Side-chain swaps in a minibinder against ScpB

The target was the SMC-Scp complex subunit ScpB from Leptotrichiaceae.

Target sequence: MDLNEIEAIIFLSDKPVPIEELADFLNKTVEETKTLLLDLKEKRENTGINLEIKEEMVKFVTNPNCGKAIQDFFNPTVKVKKLSKSSMETLTIIAFKGPITKSAIEDIKGVSVDGSIQTLLEKKLIYASGRKKSLGNPKLYEVTENFYGYVGIESKEELFNMEKAQWLKEYKEDNIEDK

Starting binder sequence: GKLSPSEYAKRTTKKGIKKYKRIAKKMIKKFKKASPKNKDLNKQGWKLAVYLLFIYPDNPEMRKIIIKLVKATLKHDLPEDQRDVLKTILRELR

Backbone model:
Amino acid sequence: MDLNEIEAIIFLSDKPVPIEELADFLNKTVEETKTLLLDLKEKRENTGINLEIKEEMVKFVTNPNCGKAIQDFFNPTVKVKKLSKSSMETLTIIAFKGPITKSAIEDIKGVSVDGSIQTLLEKKLIYASGRKKSLGNPKLYEVTENFYGYVGIESKEELFNMEKAQWLKEYKEDNIEDK
Amino acid sequence: GKLSPSEYAKRTTKKGIKKYKRIAKKMIKKFKKASPKNKDLNKQGWKLAVYLLFIYPDNPEMRKIIIKLVKATLKHDLPEDQRDVLKTILRELR
């Protein structure tokens, strides 16, 4: 039994594939099949196509770190038009202080941010992640995965595994204080 | 994206803070000697600044060195949008 064959089956499916159906096809238990799928998921982790396992179903998804490139390719008008300074400032505040309400952003900037928030939502750089438990239950905003591509951080793994990051290794090799 | 609780705890320890302060200081020293047109160095400084802000968003001990790093990076050539992000950070941190 070959991980390549499982990969090809999942690739051709337009819908999430039940793990139970894969297990039946392979003449394996569900647990044995899950083990193989976890191996495939790990192999795909740092590629453009990831494996998503959710609710006993499996499907391919694009790597979230590729969102900017995908958006630029399929939506070239967005690539040509850059954010206004006001929208860029609003995006930056949301990135650092999120989850955050509109009114809190306005307190920081000293001006209305209605237009900026609408622009950032349309460009899928932010989303409403919840509501604050306070009077009026105002929306809370956070940056999407597309933000990381926009700021030139190519991989979440690079951010969370800094000790193993290639750019940090290269920096250390130039280090005068290396003892 | 935020770090997991375990990863955050490791980086907010006294040892972790000391490590990243030292890395930031070395980057600042490199910026003082390097051409402002050194694209690779400028990208590394940009990445480090963003990285430290995500790890230490509200850490007062790190704030001083992050401000110094951002100011040093701003003296170098950066894409306009990256420059705008750093200017916003500087205004926010004071």

All structures and effects on binding described here came from computation rather than experiment.

The first step, R11K in helix 1 of the binder, was expected to hurt. Arginine had hydrogen-bonded to the backbone of target F160, whereas the lysine variant could not be placed reliably on the target. The shorter side chain may have been unable to keep that bond. The starting design remained the parent, the best design so far and the basis for the next swap.

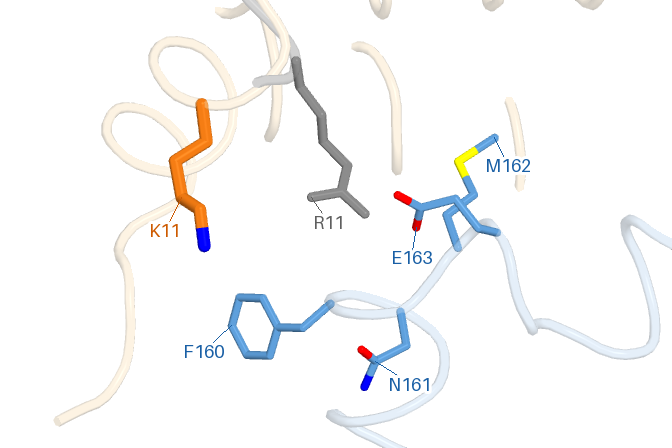
R11K laid onto the parent's pose, with the old side chain in gray, the new one in orange, and target F160, N161, M162 and E163 in blue. Dashes in these pictures mark polar contacts in a single prediction; some don't hold up in repeat predictions, and the text doesn't count them.

Y51T, in helix 3, made little predicted difference and was not kept. Tyrosine had rested against target L159 and M162, and the threonine variant had no dependable pose, so the contacts did not explain why losing the ring was tolerated.

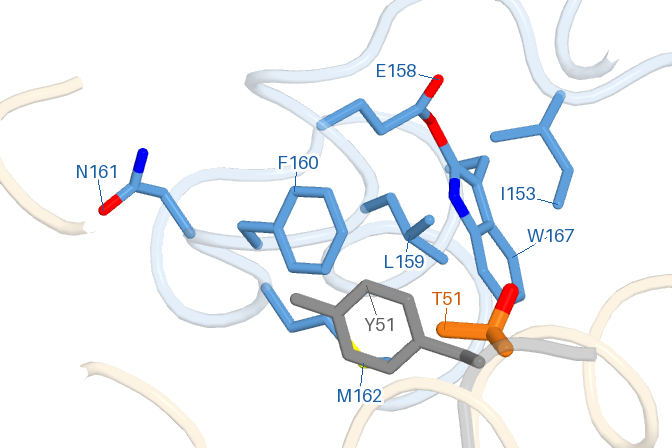
Y51T near target L159, F160 and M162.

In helix 5, Q82A was expected to weaken binding and was dropped. The glutamine had shown no consistent contact with the target, and the alanine variant's placement was uncertain, leaving the cause unclear.

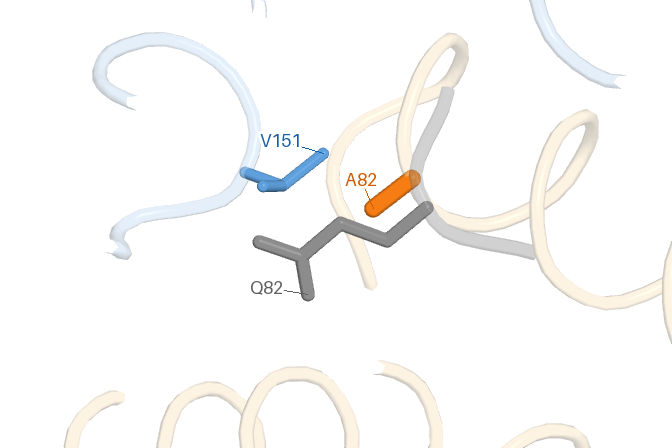
Q82A beside target V151.

The prediction for M27R, in helix 2, was unfavorable, and the parent stood. Methionine had lain against the ring of target Y171, but with arginine no convincing complex emerged. A charged group was probably a poor substitute at this nonpolar contact.

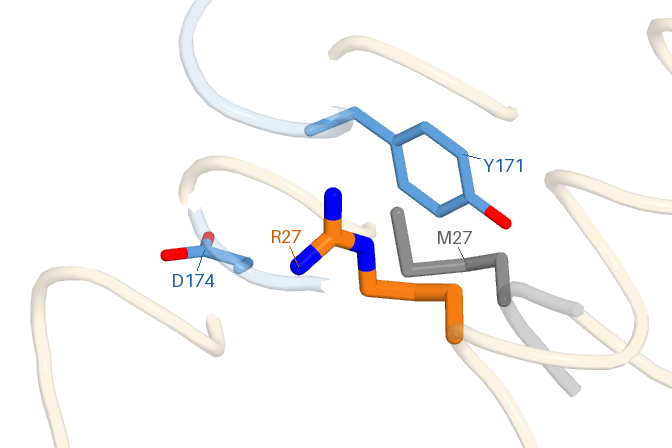
M27R with target Y171 and D174.

D81Q, in helix 5, was expected to help greatly and gave the new parent. Aspartate had touched target Y150, while glutamine reached both Y150 and V151. Elsewhere, binder W46 gained contact with target I153, binder V50 met target F96, and binder K30 hydrogen-bonded to target Y171, although binder L48 and F54 lost some packing. A longer, uncharged side chain plausibly suited this hydrophobic patch, since a carboxylate is costly to withdraw from water.

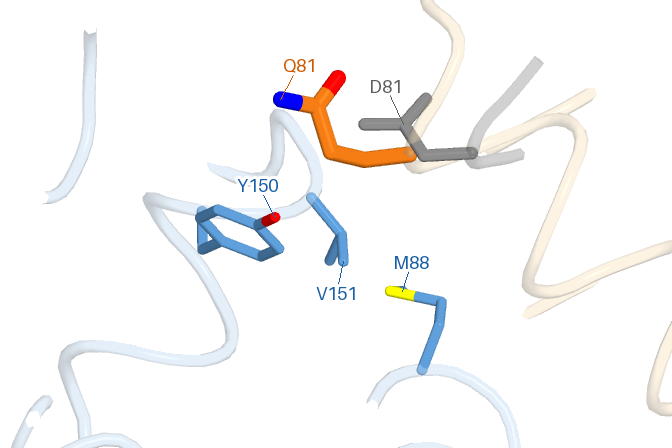
D81Q with target M88, Y150 and V151.

At the same position, Q81I was expected neither to help nor to hurt, so glutamine stayed. Isoleucine retained target Y150 and V151 and added M88, while binder W46 lost its hydrogen bond to the target backbone. That such different side chains fared alike suggested that shedding the negative charge had mattered more than gaining an amide.

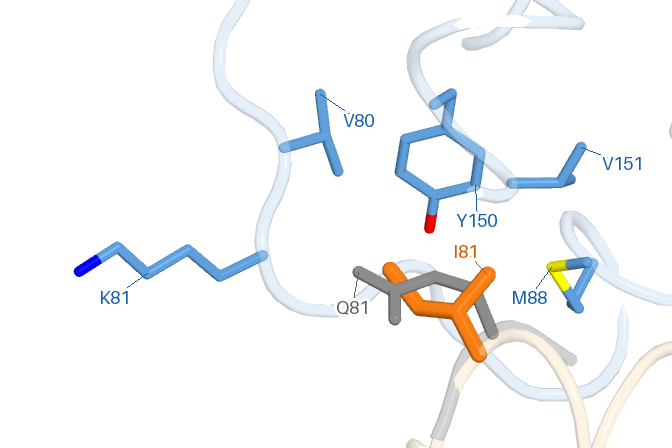
Q81I near target M88, Y150 and V151.

Q44E+L48F+Q81E+V85A was expected to hurt badly and was discarded. In helix 3, binder E44 lost the glutamine's hydrogen bond to target Y171, while binder F48 made fuller contact with target W167 and reached L168. In helix 5, binder E81 no longer touched target V151, and binder A85 grazed even less of the target than valine had. The return of an acid at position 81 fitted the charge explanation, but this step could not single out any swap.

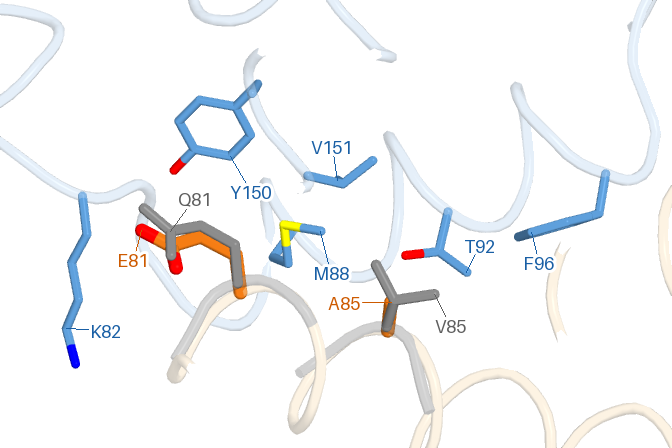
Q81E+V85A with target M88, T92, F96, Y150 and V151.

A large loss was predicted for T12A+M27E+I55F+Q82E, which was not carried forward. In the parent, binder M27 had met target Y171, binder I55 had met target F160, and binder Q82 had by now formed a hydrogen bond to the backbone of target V151. Binder T12 had no regular partner. The variant could not be positioned with confidence. The new acids were reasonable suspects, because lone swaps at positions 27 and 82 had also been unfavorable, though their share of the loss remained unknown.

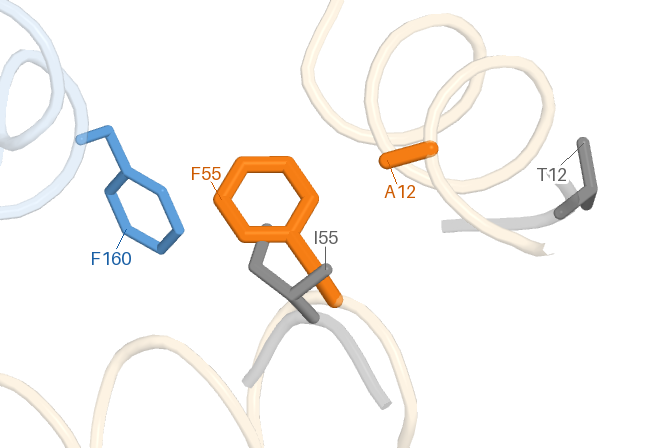
T12A+I55F laid onto the parent's pose, with target F160.

K43H, in helix 3, left predicted binding about where it was, and the parent was retained. Lysine had only brushed target G152 and E154, and histidine brushed G152 alone, suggesting a peripheral position.

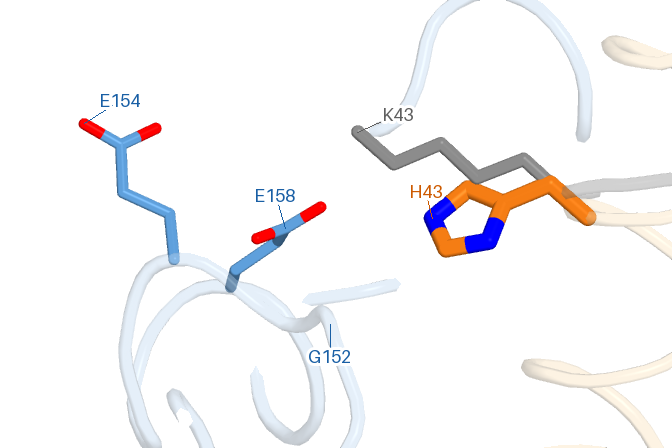
K43H near target G152, E154 and E158.

W46F, one turn along the same helix, was expected to help and was adopted. Phenylalanine preserved the packing against target V151 and I153 while giving up tryptophan's hydrogen bond to the V151 backbone. Binder K47 gained a salt bridge with target E154, and binder V50 lost touch with target L159. The hydrogen bond thus appeared dispensable, and the smaller ring may have let the helix settle more comfortably.

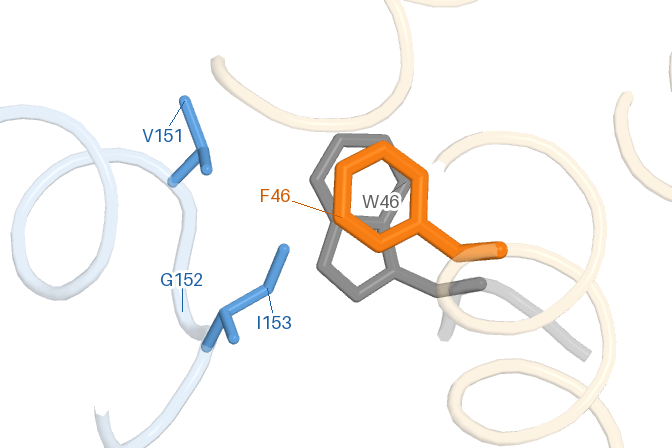
W46F against target V151, G152 and I153.

No appreciable effect was expected from R22K, in helix 2, and it was set aside. Neither side chain engaged the target consistently, and the positive charge was conserved.

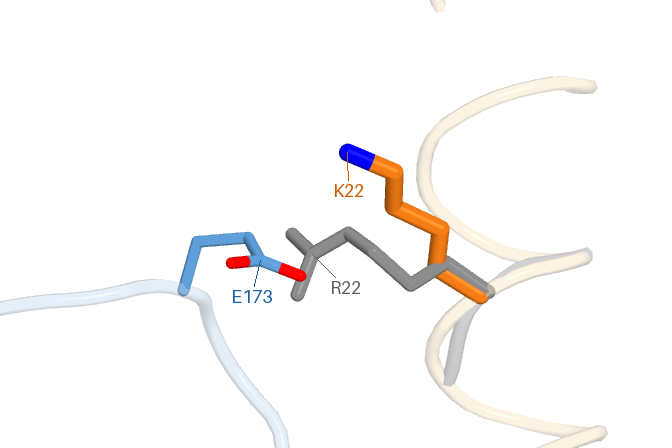
R22K, with the old binder laid onto the new pose, near target E173.

Y8F+K25E+L53M+I89V was predicted to be neutral, leaving the parent unchanged. Binder position 8 lost both its packing and its backbone hydrogen bond with target F160, while binder position 25 had no lasting contact either way. Binder M53 and V89 met target F96 as their predecessors had. Added contacts, including binder V85 with target F96, may have offset the loss.

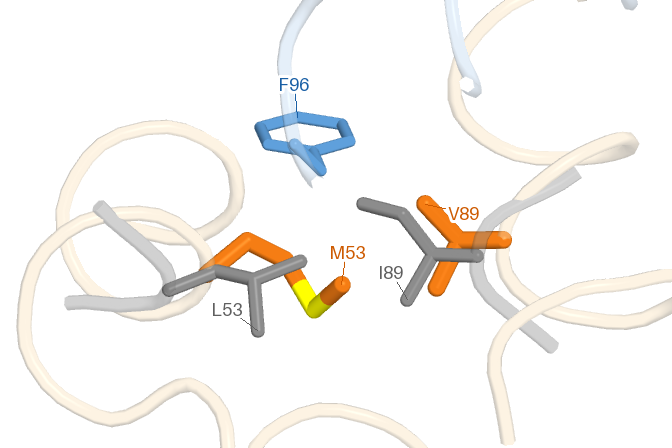
L53M+I89V around target F96.

R11L+L53M+D84I+E92L was expected to help, and this variant became the parent. In helix 5, binder E92 had touched target I93 but sat near the like charge of target E89. Leucine removed that repulsion and lay against target I93, F96, K97 and I108. Binder I84 traded the aspartate's salt bridge with target K85 for packing across target K85, M88 and E89. Binder R11 had already lost its early hydrogen bond, so leucine there probably sacrificed little, and binder M53 stayed on target F96. Replacing the acids with hydrophobic side chains seemed the likeliest source of the gain, but neither swap was tested alone.

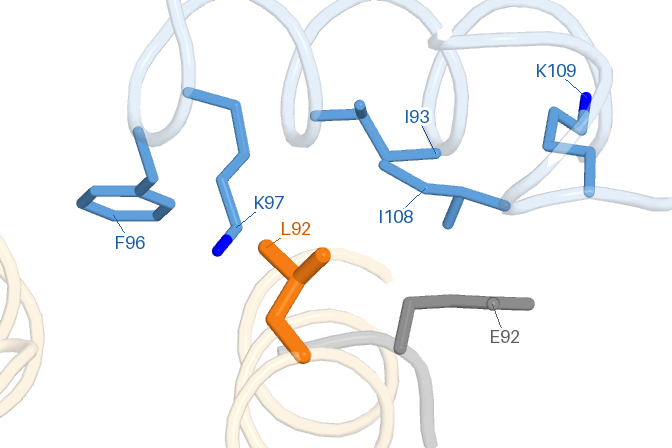
E92L among target I93, F96, K97 and I108.

K2Q+K26D+I84F+T88H was expected to do considerable harm and was rejected. Binder Q2, in the N-terminal loop, and D26, in helix 2, gained hydrogen bonds to target Y148 and N175, respectively. Binder F84 kept the isoleucine's partners, and binder H88 reached beyond target T92 to E89 and I93. However, binder Y20 and Q81 lost packing, and binder K30 lost its salt bridge with target E170. The bulkier rings on helix 5 may have shifted the binder, although the swaps' effects could not be separated.

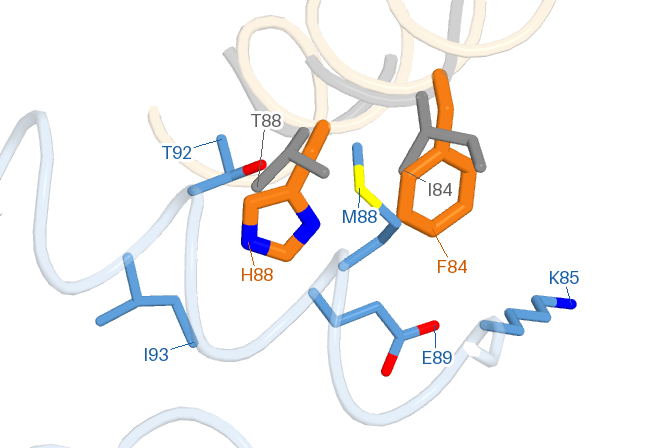
I84F+T88H facing target K85, M88, E89, T92 and I93.

In helix 3, V50W was expected to hurt, so valine remained. It had contacted target F96 and I153, and tryptophan extended this to A95, F147 and L159. Yet binder K2, Y20 and I23 parted from target F160, M162 and L168, respectively. The large ring perhaps gained local contact at the expense of the wider fit.

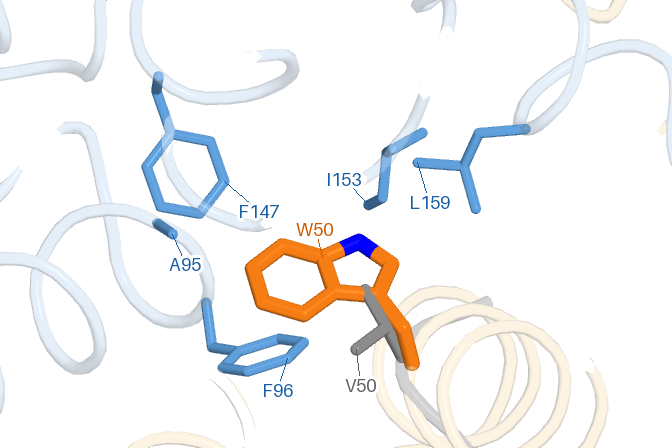
V50W among target A95, F96, F147, I153 and L159.

L3T, in the N-terminal loop, was expected to change little and was not kept. Leucine had leaned on target F160, which threonine only skimmed, so this contact seemed to contribute little.

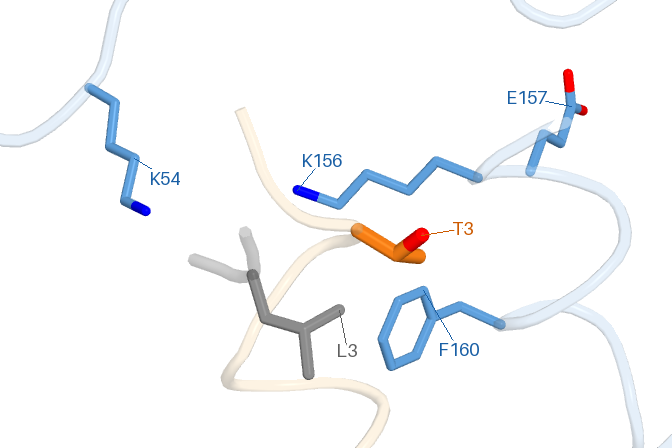
L3T near target K156, E157 and F160.

The best design overall carried R11L+W46F+L53M+D81Q+D84I+E92L. Its interface was modelled with confidence, and it was predicted to bind far better than the start.

Final binder sequence: GKLSPSEYAKLTTKKGIKKYKRIAKKMIKKFKKASPKNKDLNKQGFKLAVYLMFIYPDNPEMRKIIIKLVKATLKHDLPEQQRIVLKTILRLLR

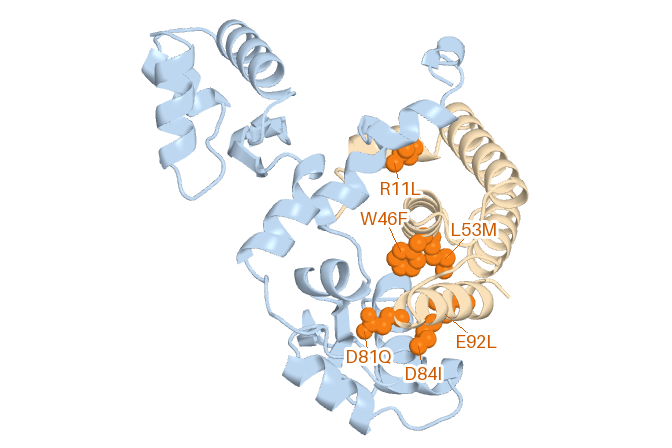
The whole final complex, with the target in pale blue, the binder in pale orange, and side chains that differ from the start as orange spheres.

Taken together, the predictions favored a binder that covered the target's hydrophobic surface with uncharged side chains of moderate size. On binder helix 5, this meant glutamine or isoleucine at position 81, near target M88, Y150 and V151, and glutamine at 82 for the bond to the V151 backbone. Binder I84 and L92, lying along the target helix from K85 to K97, were favored as part of a group of swaps. On helix 3, the preference was for phenylalanine at 46 against target V151 and I153 and a compact valine at 50 against target F96, with binder F54 packed broadly nearby. On helix 2, methionine at 27 suited target Y171.

The predictions argued against an acid at binder position 81, a charge at 27 and tryptophan at 50. Less certainly, they disfavored acids at 84 and 92 and bulky rings at 84 and 88. Extra contacts around a swapped residue did not ensure better predicted binding, particularly when others were lost across the interface.